# Substitutions in a 70-residue minibinder against a bacterial M48 family metallopeptidase

## Target and site

The target was an M48 family metallopeptidase from Bacteria; the sequence may cover a single domain of it. No binding was measured for any protein described here: every structure and every outcome is a computed prediction.

Target sequence: MFRWGRKRVRRRSRRTSSITKHYQEHKESARKLVLSRLGHFNQHYKLEWKRVAIRNQRRCWGSCSSLKNLNFNYKIQFLPTHLQDYIIVHELCHLTHLHHRREFWDLVAEQIPDYHLHVIELKTISKKGNFVEYVSTSTEIQRFTK

The site combined several kinds of surface. Target helices contributed T20, Y23, Q24 and K27, then H90, E91 and H94, which belong to the HExxH motif typical of zinc metallopeptidases. Target strands supplied R51, R55 and the stretch W61 to S65, and nearby loops added K50, N56, Q57, R58 and R59. Much of this surface was basic, with polar groups and a few greasy patches between the charges.

Starting binder sequence: MSEEIEYEYTDGLLEEAEKIIKDDDKFDEFFNTMLDVAEKIKDPEELRKILSERFGVKLEKPVEGKLYAI

Computed backbone of the complex, before any changes:
Amino acid sequence: MFRWGRKRVRRRSRRTSSITKHYQEHKESARKLVLSRLGHFNQHYKLEWKRVAIRNQRRCWGSCSSLKNLNFNYKIQFLPTHLQDYIIVHELCHLTHLHHRREFWDLVAEQIPDYHLHVIELKTISKKGNFVEYVSTSTEIQRFTK
Amino acid sequence: MSEEIEYEYTDGLLEEAEKIIKDDDKFDEFFNTMLDVAEKIKDPEELRKILSERFGVKLEKPVEGKLYAI
Repeated sequence: MFRWGRKRVRRRSRRTSSITKHYQEHKESARKLVLSRLGHFNQHYKLEWKRVAIRNQRRCWGSCSSLKNLNFNYKIQFLPTHLQDYIIVHELCHLTHLHHRREFWDLVAEQIPDYHLHVIELKTISKKGNFVEYVSTSTEIQRFTK
Repeated sequence: MSEEIEYEYTDGLLEEAEKIIKDDDKFDEFFNTMLDVAEKIKDPEELRKILSERFGVKLEKPVEGKLYAI
């Protein structure tokens, strides 16, 4: 008369969205990639950041704050390598220039000379209406409602 | 090519939330929600109150700080 091995606990705790489950499974590989590439590029730039975090963002590939906190979407690892590197260098250069004027792009170009092609490519990915799943550069994507 | 969004006071709110919200999933939902709400709510005190209430946490007054996202 005894029932055990119930799946209710597993069922109740497992209704995490497929997006959240996917993020948890890939978060640490994204962290390793980002830290490795940041270290690689920072041999050139020699900048300092306060914190680097991997996030499950719906609206952006990366961000940099005036307090020098860098955040990167875990999905960056699923982009082609040239876009991964562009995003990483983009955020790294924001530690020097919190704007997108000529000085910022000149700094990006020191390591990513063809950055303008990457901006266009990321923008194209975003225009497919997949902002939540394929977040790209912030060009014209900023406040999309689905 | 201005592609980024400036979010005033949001970085200070993230720092306060990180001290309190230890669950990674809950913190990521906080972060995403903060960006969504900050798109429409520009008053930093109102933003802090909305996020505090929604996530059941006491966020201190935000330290001034801007976030740029792509």

The starting design was the first current lead. Its placement on the target was not modelled confidently, so the contacts of its residues could not be stated.

## L35V + G65A

L35 sat in the binder's second helix and G65 in the loop before its last strand. The first substitution trimmed a greasy side chain; the second added a methyl group to a glycine. Neither old residue had a contact that could be read.

The candidate was inferior by the score, and the starting design remained the current lead. Its own placement was also uncertain, so contacts did not explain the result. Lost greasy volume at 35 is one possible cause.

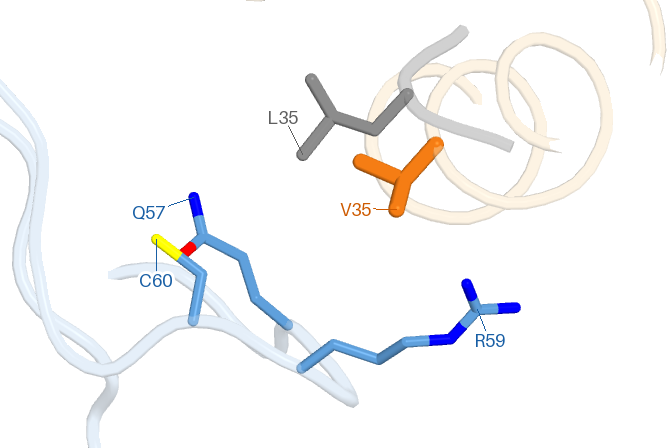
Close-up of L35V, with the old side chain in gray, the new one in orange and target residues Q57, R59 and C60 in blue. Here and below, any dashes link polar atoms that lie close in one sampled model; the description keeps to bonds found in a majority of the models.

## D11Y + D28F

Both substitutions replaced a small acid with an aromatic ring, D11 in the binder's first helix and D28 in its second. The lead offered no reliable contacts for either.

This candidate was predicted to bind more weakly and was set aside. No dependable placement emerged. The added bulk may have been poorly accommodated, but the two changes could not be separated.

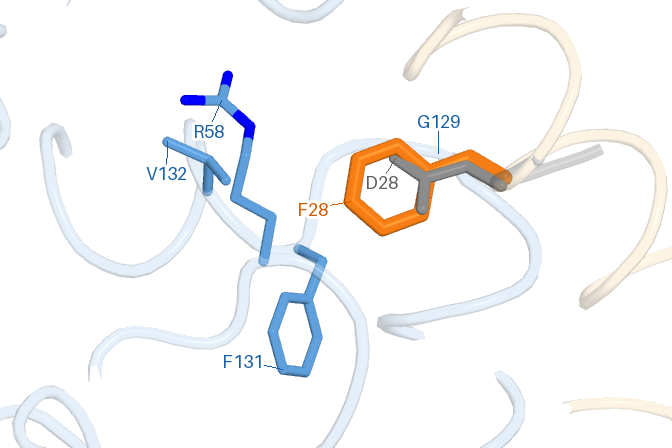
Close-up of D28F, the old binder laid onto the new pose, with target residues R58, G129, F131 and V132.

## E15Y + D28W + E39D

E15 lay in the first binder helix, D28 and E39 in the second. Two acids became large aromatics, while E39D kept its charge on a shorter side chain. The old contacts were again unknown.

Predicted affinity decreased, and the lead did not change. The new contacts were equally unclear. Tryptophan's size at 28 is a plausible cause, though E15Y also removed a negative charge.

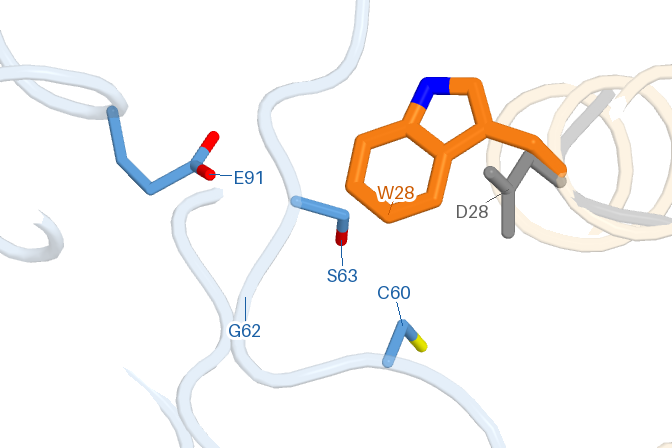
Close-up of D28W, the old binder laid onto the new pose, with target residues C60, G62, S63 and E91.

## E18A + E39R

Here two glutamates were replaced, E18 in the first helix by a small neutral residue and E39 in the second by a basic one. What they had touched in the lead was not known.

The candidate scored level with the current lead, which was kept. Neither A18 nor R39 held a lasting contact with the target, which may be why so large a change in charge made so little difference.

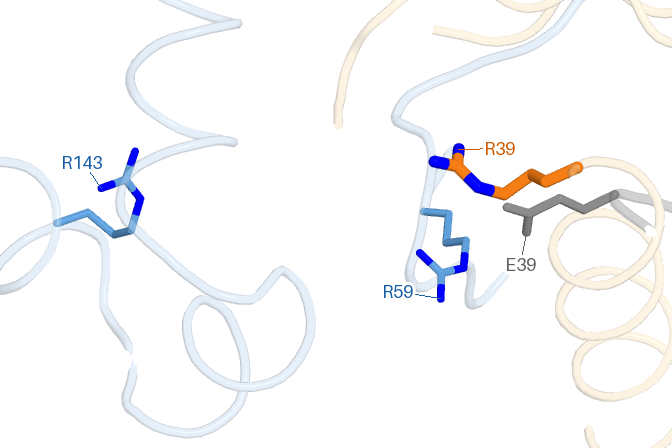
Close-up of E39R, with target residues R59 and R143.

## N32R + A69V

N32, a polar residue in the second helix, became a long basic one. A69, in the binder's last strand, gained a slightly larger greasy side chain. Neither had an assignable partner beforehand.

Predicted affinity was essentially unchanged, and the lead stayed in place. With the placement still uncertain, the contacts could not show whether both changes were neutral or offset each other.

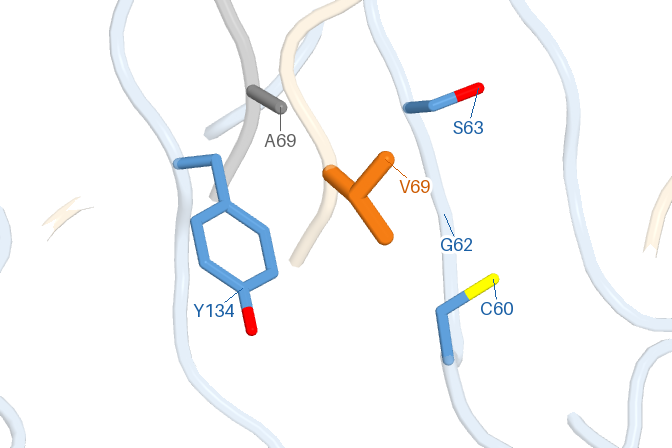
Close-up of A69V, with target residues C60, G62, S63 and Y134.

## E3D + D11E

These substitutions exchanged one acid for another: E3 in the N-terminal loop was shortened and D11 in the first helix was lengthened. The lead's contacts at both positions were undetermined.

The score barely distinguished this candidate from the lead, which was retained. No firm contacts could be read. Preserved charge at both positions is consistent with the small effect.

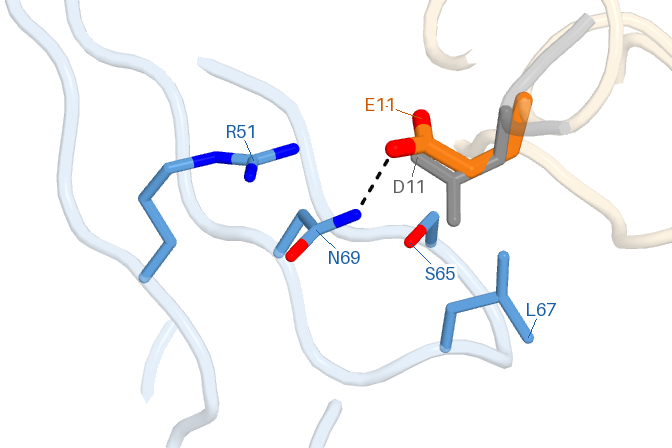
Close-up of D11E, with target residues R51, S65, L67 and N69.

## D11F + N32W

An acid in the first helix and an amide in the second were both replaced by large aromatics. Neither D11 nor N32 had a known partner on the target.

The candidate was inferior by the score and was not carried forward. Its contacts remained unresolved. Since N32R had been part of a neutral pair, length alone at 32 seems an unlikely culprit; aromatic bulk there, or lost charge at 11, fits better.

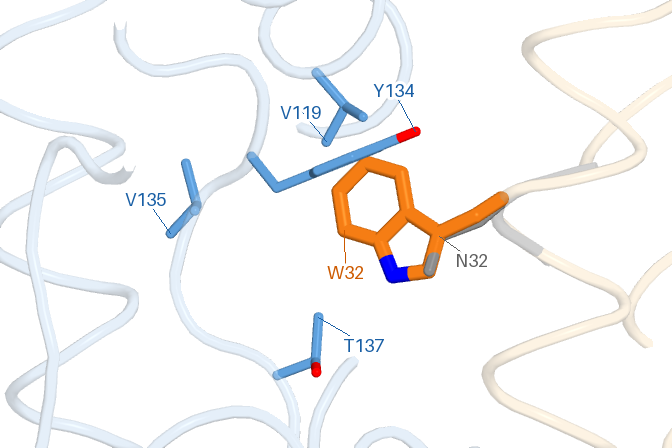
Close-up of N32W, the old binder laid onto the new pose, with target residues V119, Y134, V135 and T137.

## D11H + F27Y + D28Y

D11 became histidine, while the neighbours F27 and D28 in the second helix both became tyrosine. F27Y added only a hydroxyl group; D28Y exchanged an acid for a large ring. Old contacts were not available.

Weaker binding was predicted, leaving the lead as it was. No trustworthy contacts appeared. Bulk at 28 again offers a tentative reason, as it did for phenylalanine and tryptophan.

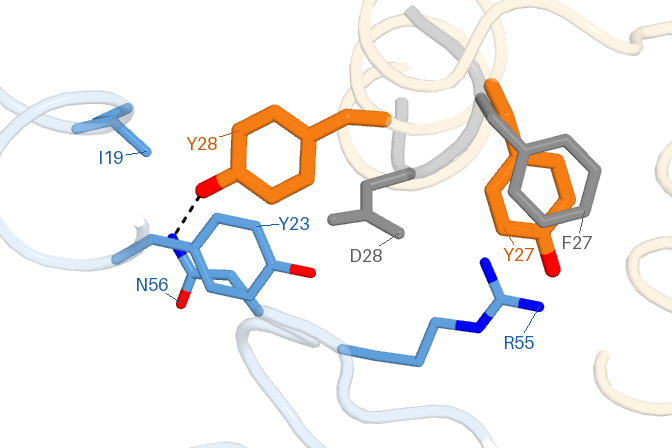
Close-up of F27Y and D28Y, with target residues I19, Y23, R55 and N56.

## E18W + E39W

The glutamates at 18 and 39 were both replaced by tryptophan, the largest side chain. Their partners in the lead were unknown.

Predicted affinity decreased, and the candidate was dropped. Its placement was not reliable either. Because E18A + E39R had been neutral, loss of the two acids is a poor explanation by itself; the size of the rings is a likelier one.

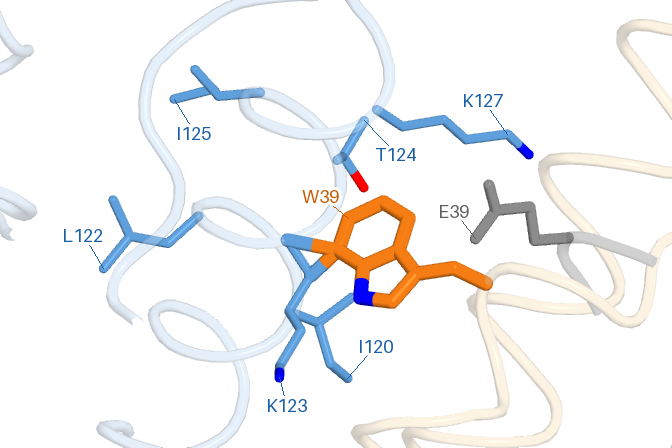
Close-up of E39W, the old binder laid onto the new pose, with target residues I120, L122, K123, T124, I125 and K127.

## E4L + D11F + L35K

Two acids became greasy, E4 in the N-terminal loop and D11 in the first helix, while the greasy L35 became basic. None of the three had a defined contact in the lead.

The score placed this candidate below the current lead, which stood. The contacts stayed unresolved, so the three effects could not be divided. Misplaced polarity, with charge removed at 4 and 11 and introduced at 35, is a reasonable guess.

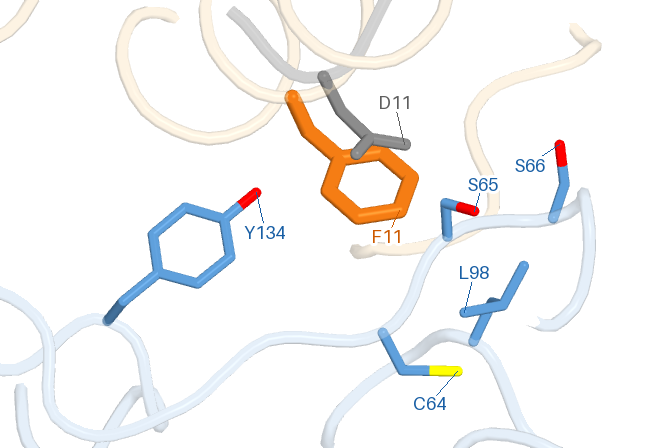
Close-up of D11F, the old binder laid onto the new pose, with target residues C64, S65, S66, L98 and Y134.

## D11E + D28N

D11 was lengthened by one carbon with its charge intact. D28 became asparagine, similar in size but neutral. The contacts of both aspartates were still unknown.

This candidate was predicted to bind far more tightly and became the current lead. Its contacts could now be read. E11 hydrogen-bonded to target S65 and N69 and lay against S65 and L67. N28 rested on R55 and N56, and its side chain hydrogen-bonded to the backbone of N56. A compact amide probably suits this polar spot. D11E had been neutral beside E3D, which hints at a role for D28N without proving it.

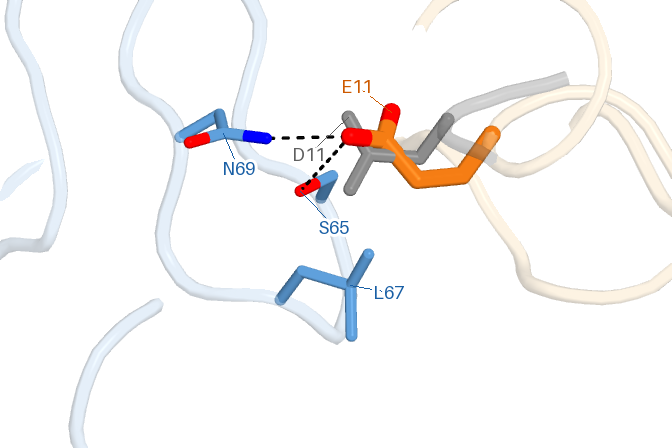
Close-up of D11E, with target residues S65, L67 and N69.

## M1W + E4N + F31S

In the lead, M1 made only slight contact with target W105, Y115 and V119. E4 hydrogen-bonded to H90, H94 and H100, despite lying near the like-charged E91. F31, in the second helix, covered R55, Q57 and N71. The substitutions made these residues a large aromatic, a neutral amide and a small polar residue.

Predicted affinity fell sharply, and the lead was kept. The binder shifted: W1 and N4 had no lasting target contact, and S31 kept only Q57. E11 lost S65, while E15 gained contacts with S65 and S66. Losing glutamate's charge and phenylalanine's greasy surface probably both hurt, but their shares are unknown.

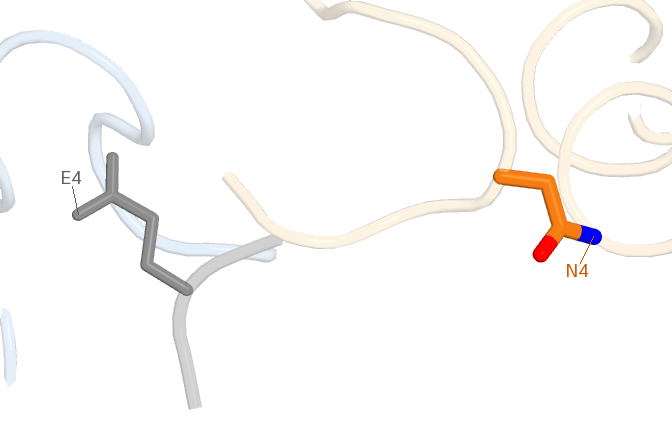
Close-up of E4N, the old binder laid onto the new pose; no target residue was close enough to be drawn.

## E3G + I20L + V37L

E3, in the N-terminal loop, formed a salt bridge with target K123. I20 in the first helix and V37 in the second had no steady target contact. The substitutions removed the acid's side chain and swapped two greasy residues for leucine.

The candidate was superior by the score and became the current lead. G3 kept only a marginal contact with K123, and both leucines remained clear of the target. The contacts do not explain the gain; the leucines may have helped the binder's own packing.

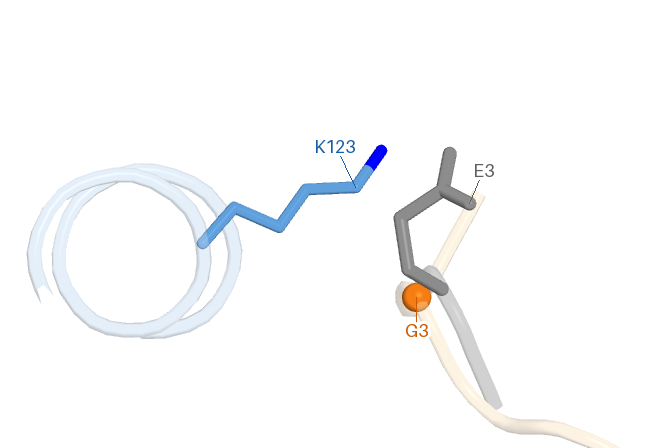
Close-up of E3G, with target residue K123.

## G3E + K22E + E39K

G3 had only its faint contact with K123, and K22, in the loop between the helices, had none. E39 formed a salt bridge with target R59. The substitutions introduced acids at 3 and 22 and reversed the charge at 39.

Weaker binding was predicted, so the lead was unchanged. E3 did not regain K123, E22 touched nothing, and K39 faced R59 with like charge. Contacts from D24 to Y23 also disappeared. Repulsion at R59 is the plainest likely cause.

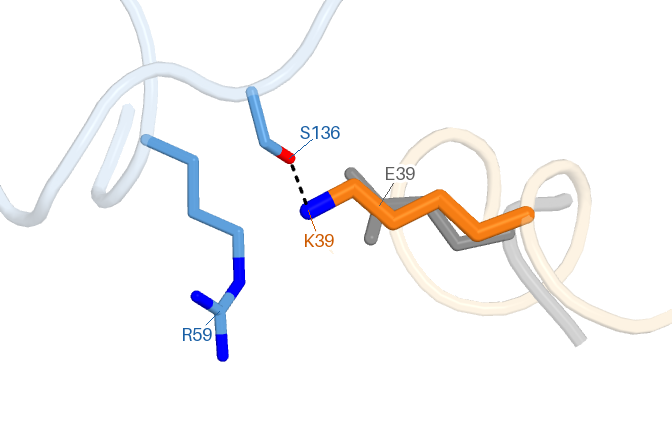
Close-up of E39K, with target residues R59 and S136.

## E8P + K22E

E8 lay in the binder's first strand and K22 in the loop between the helices. Neither had a steady target contact. One became proline; the other reversed its charge.

The candidate matched the lead in predicted affinity and did not replace it. P8 and E22 were equally free of the target, in keeping with the flat result, although opposing effects cannot be excluded.

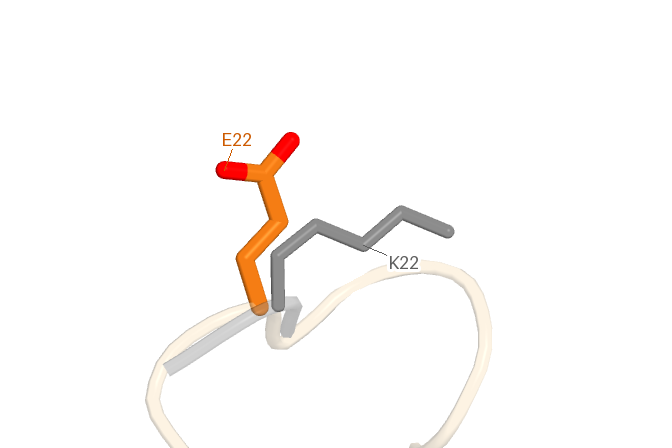
Close-up of K22E; no target residue was close enough to be drawn.

## K22E + E39K + R54K

K22 and R54, the latter in the third helix, had no steady target contact, whereas E39 bridged to R59. The first and last substitutions fell outside the interface; E39K reversed a charge within it.

The candidate was far inferior by the score, and the lead stood. K39 again met R59 with like charge, and E15 lost its contact with target L67. Repulsion at R59 is again the likeliest reason, though R54K was never tested separately.

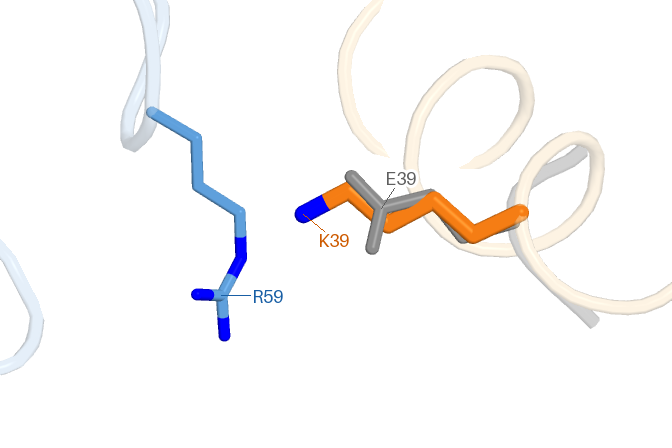
Close-up of E39K, with target residue R59.

## The best design

The best design overall was the E3G + I20L + V37L candidate, which also carried D11E and D28N. It was predicted to bind far more tightly than the starting design, through a confidently modelled interface.

Final binder sequence: MSGEIEYEYTEGLLEEAEKLIKDDDKFNEFFNTMLDLAEKIKDPEELRKILSERFGVKLEKPVEGKLYAI

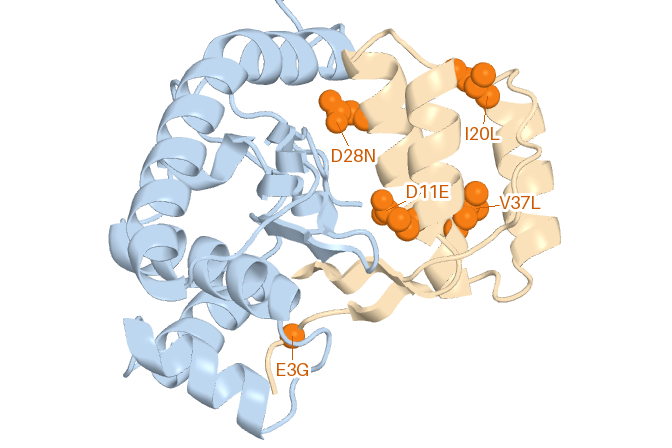
The whole final complex, with the target in pale blue, the binder in pale orange and the side chains that differ from the start as orange spheres.

## What this target wants from a binder

The predictions favor acids facing the target's basic surface. In the final model, binder E15 paired with K50, E18 with R51 and R55, D24 with K27, E29 with R58, D36 with R58 and R59, and E39 with R59. Lysine at 39 appeared only in losing combinations. Arginine there was neutral alongside E18A, but in a candidate where it made no steady contact.

Position 11 favors an acid long enough to reach S65 and N69; every candidate with an aromatic residue or histidine there lost, always with other changes present. Position 28 favors a compact amide beside R55 and N56, whereas large rings are best avoided. Position 32 suits asparagine, which met N56, Q57 and R58, and tryptophan there came with a loss.

E4 is worth keeping for the histidines H90, H94 and H100, and F31 for its greasy cover over R55, Q57 and N71, although both were tested only in combinations. An acid at position 3 appears dispensable.

The last strand, K66 to I70, paired its backbone with the target strand from W61 to S66, with small or greasy side chains at 67 to 70. That arrangement deserves protection, and aromatic bulk on the helices should be added only where the model shows room.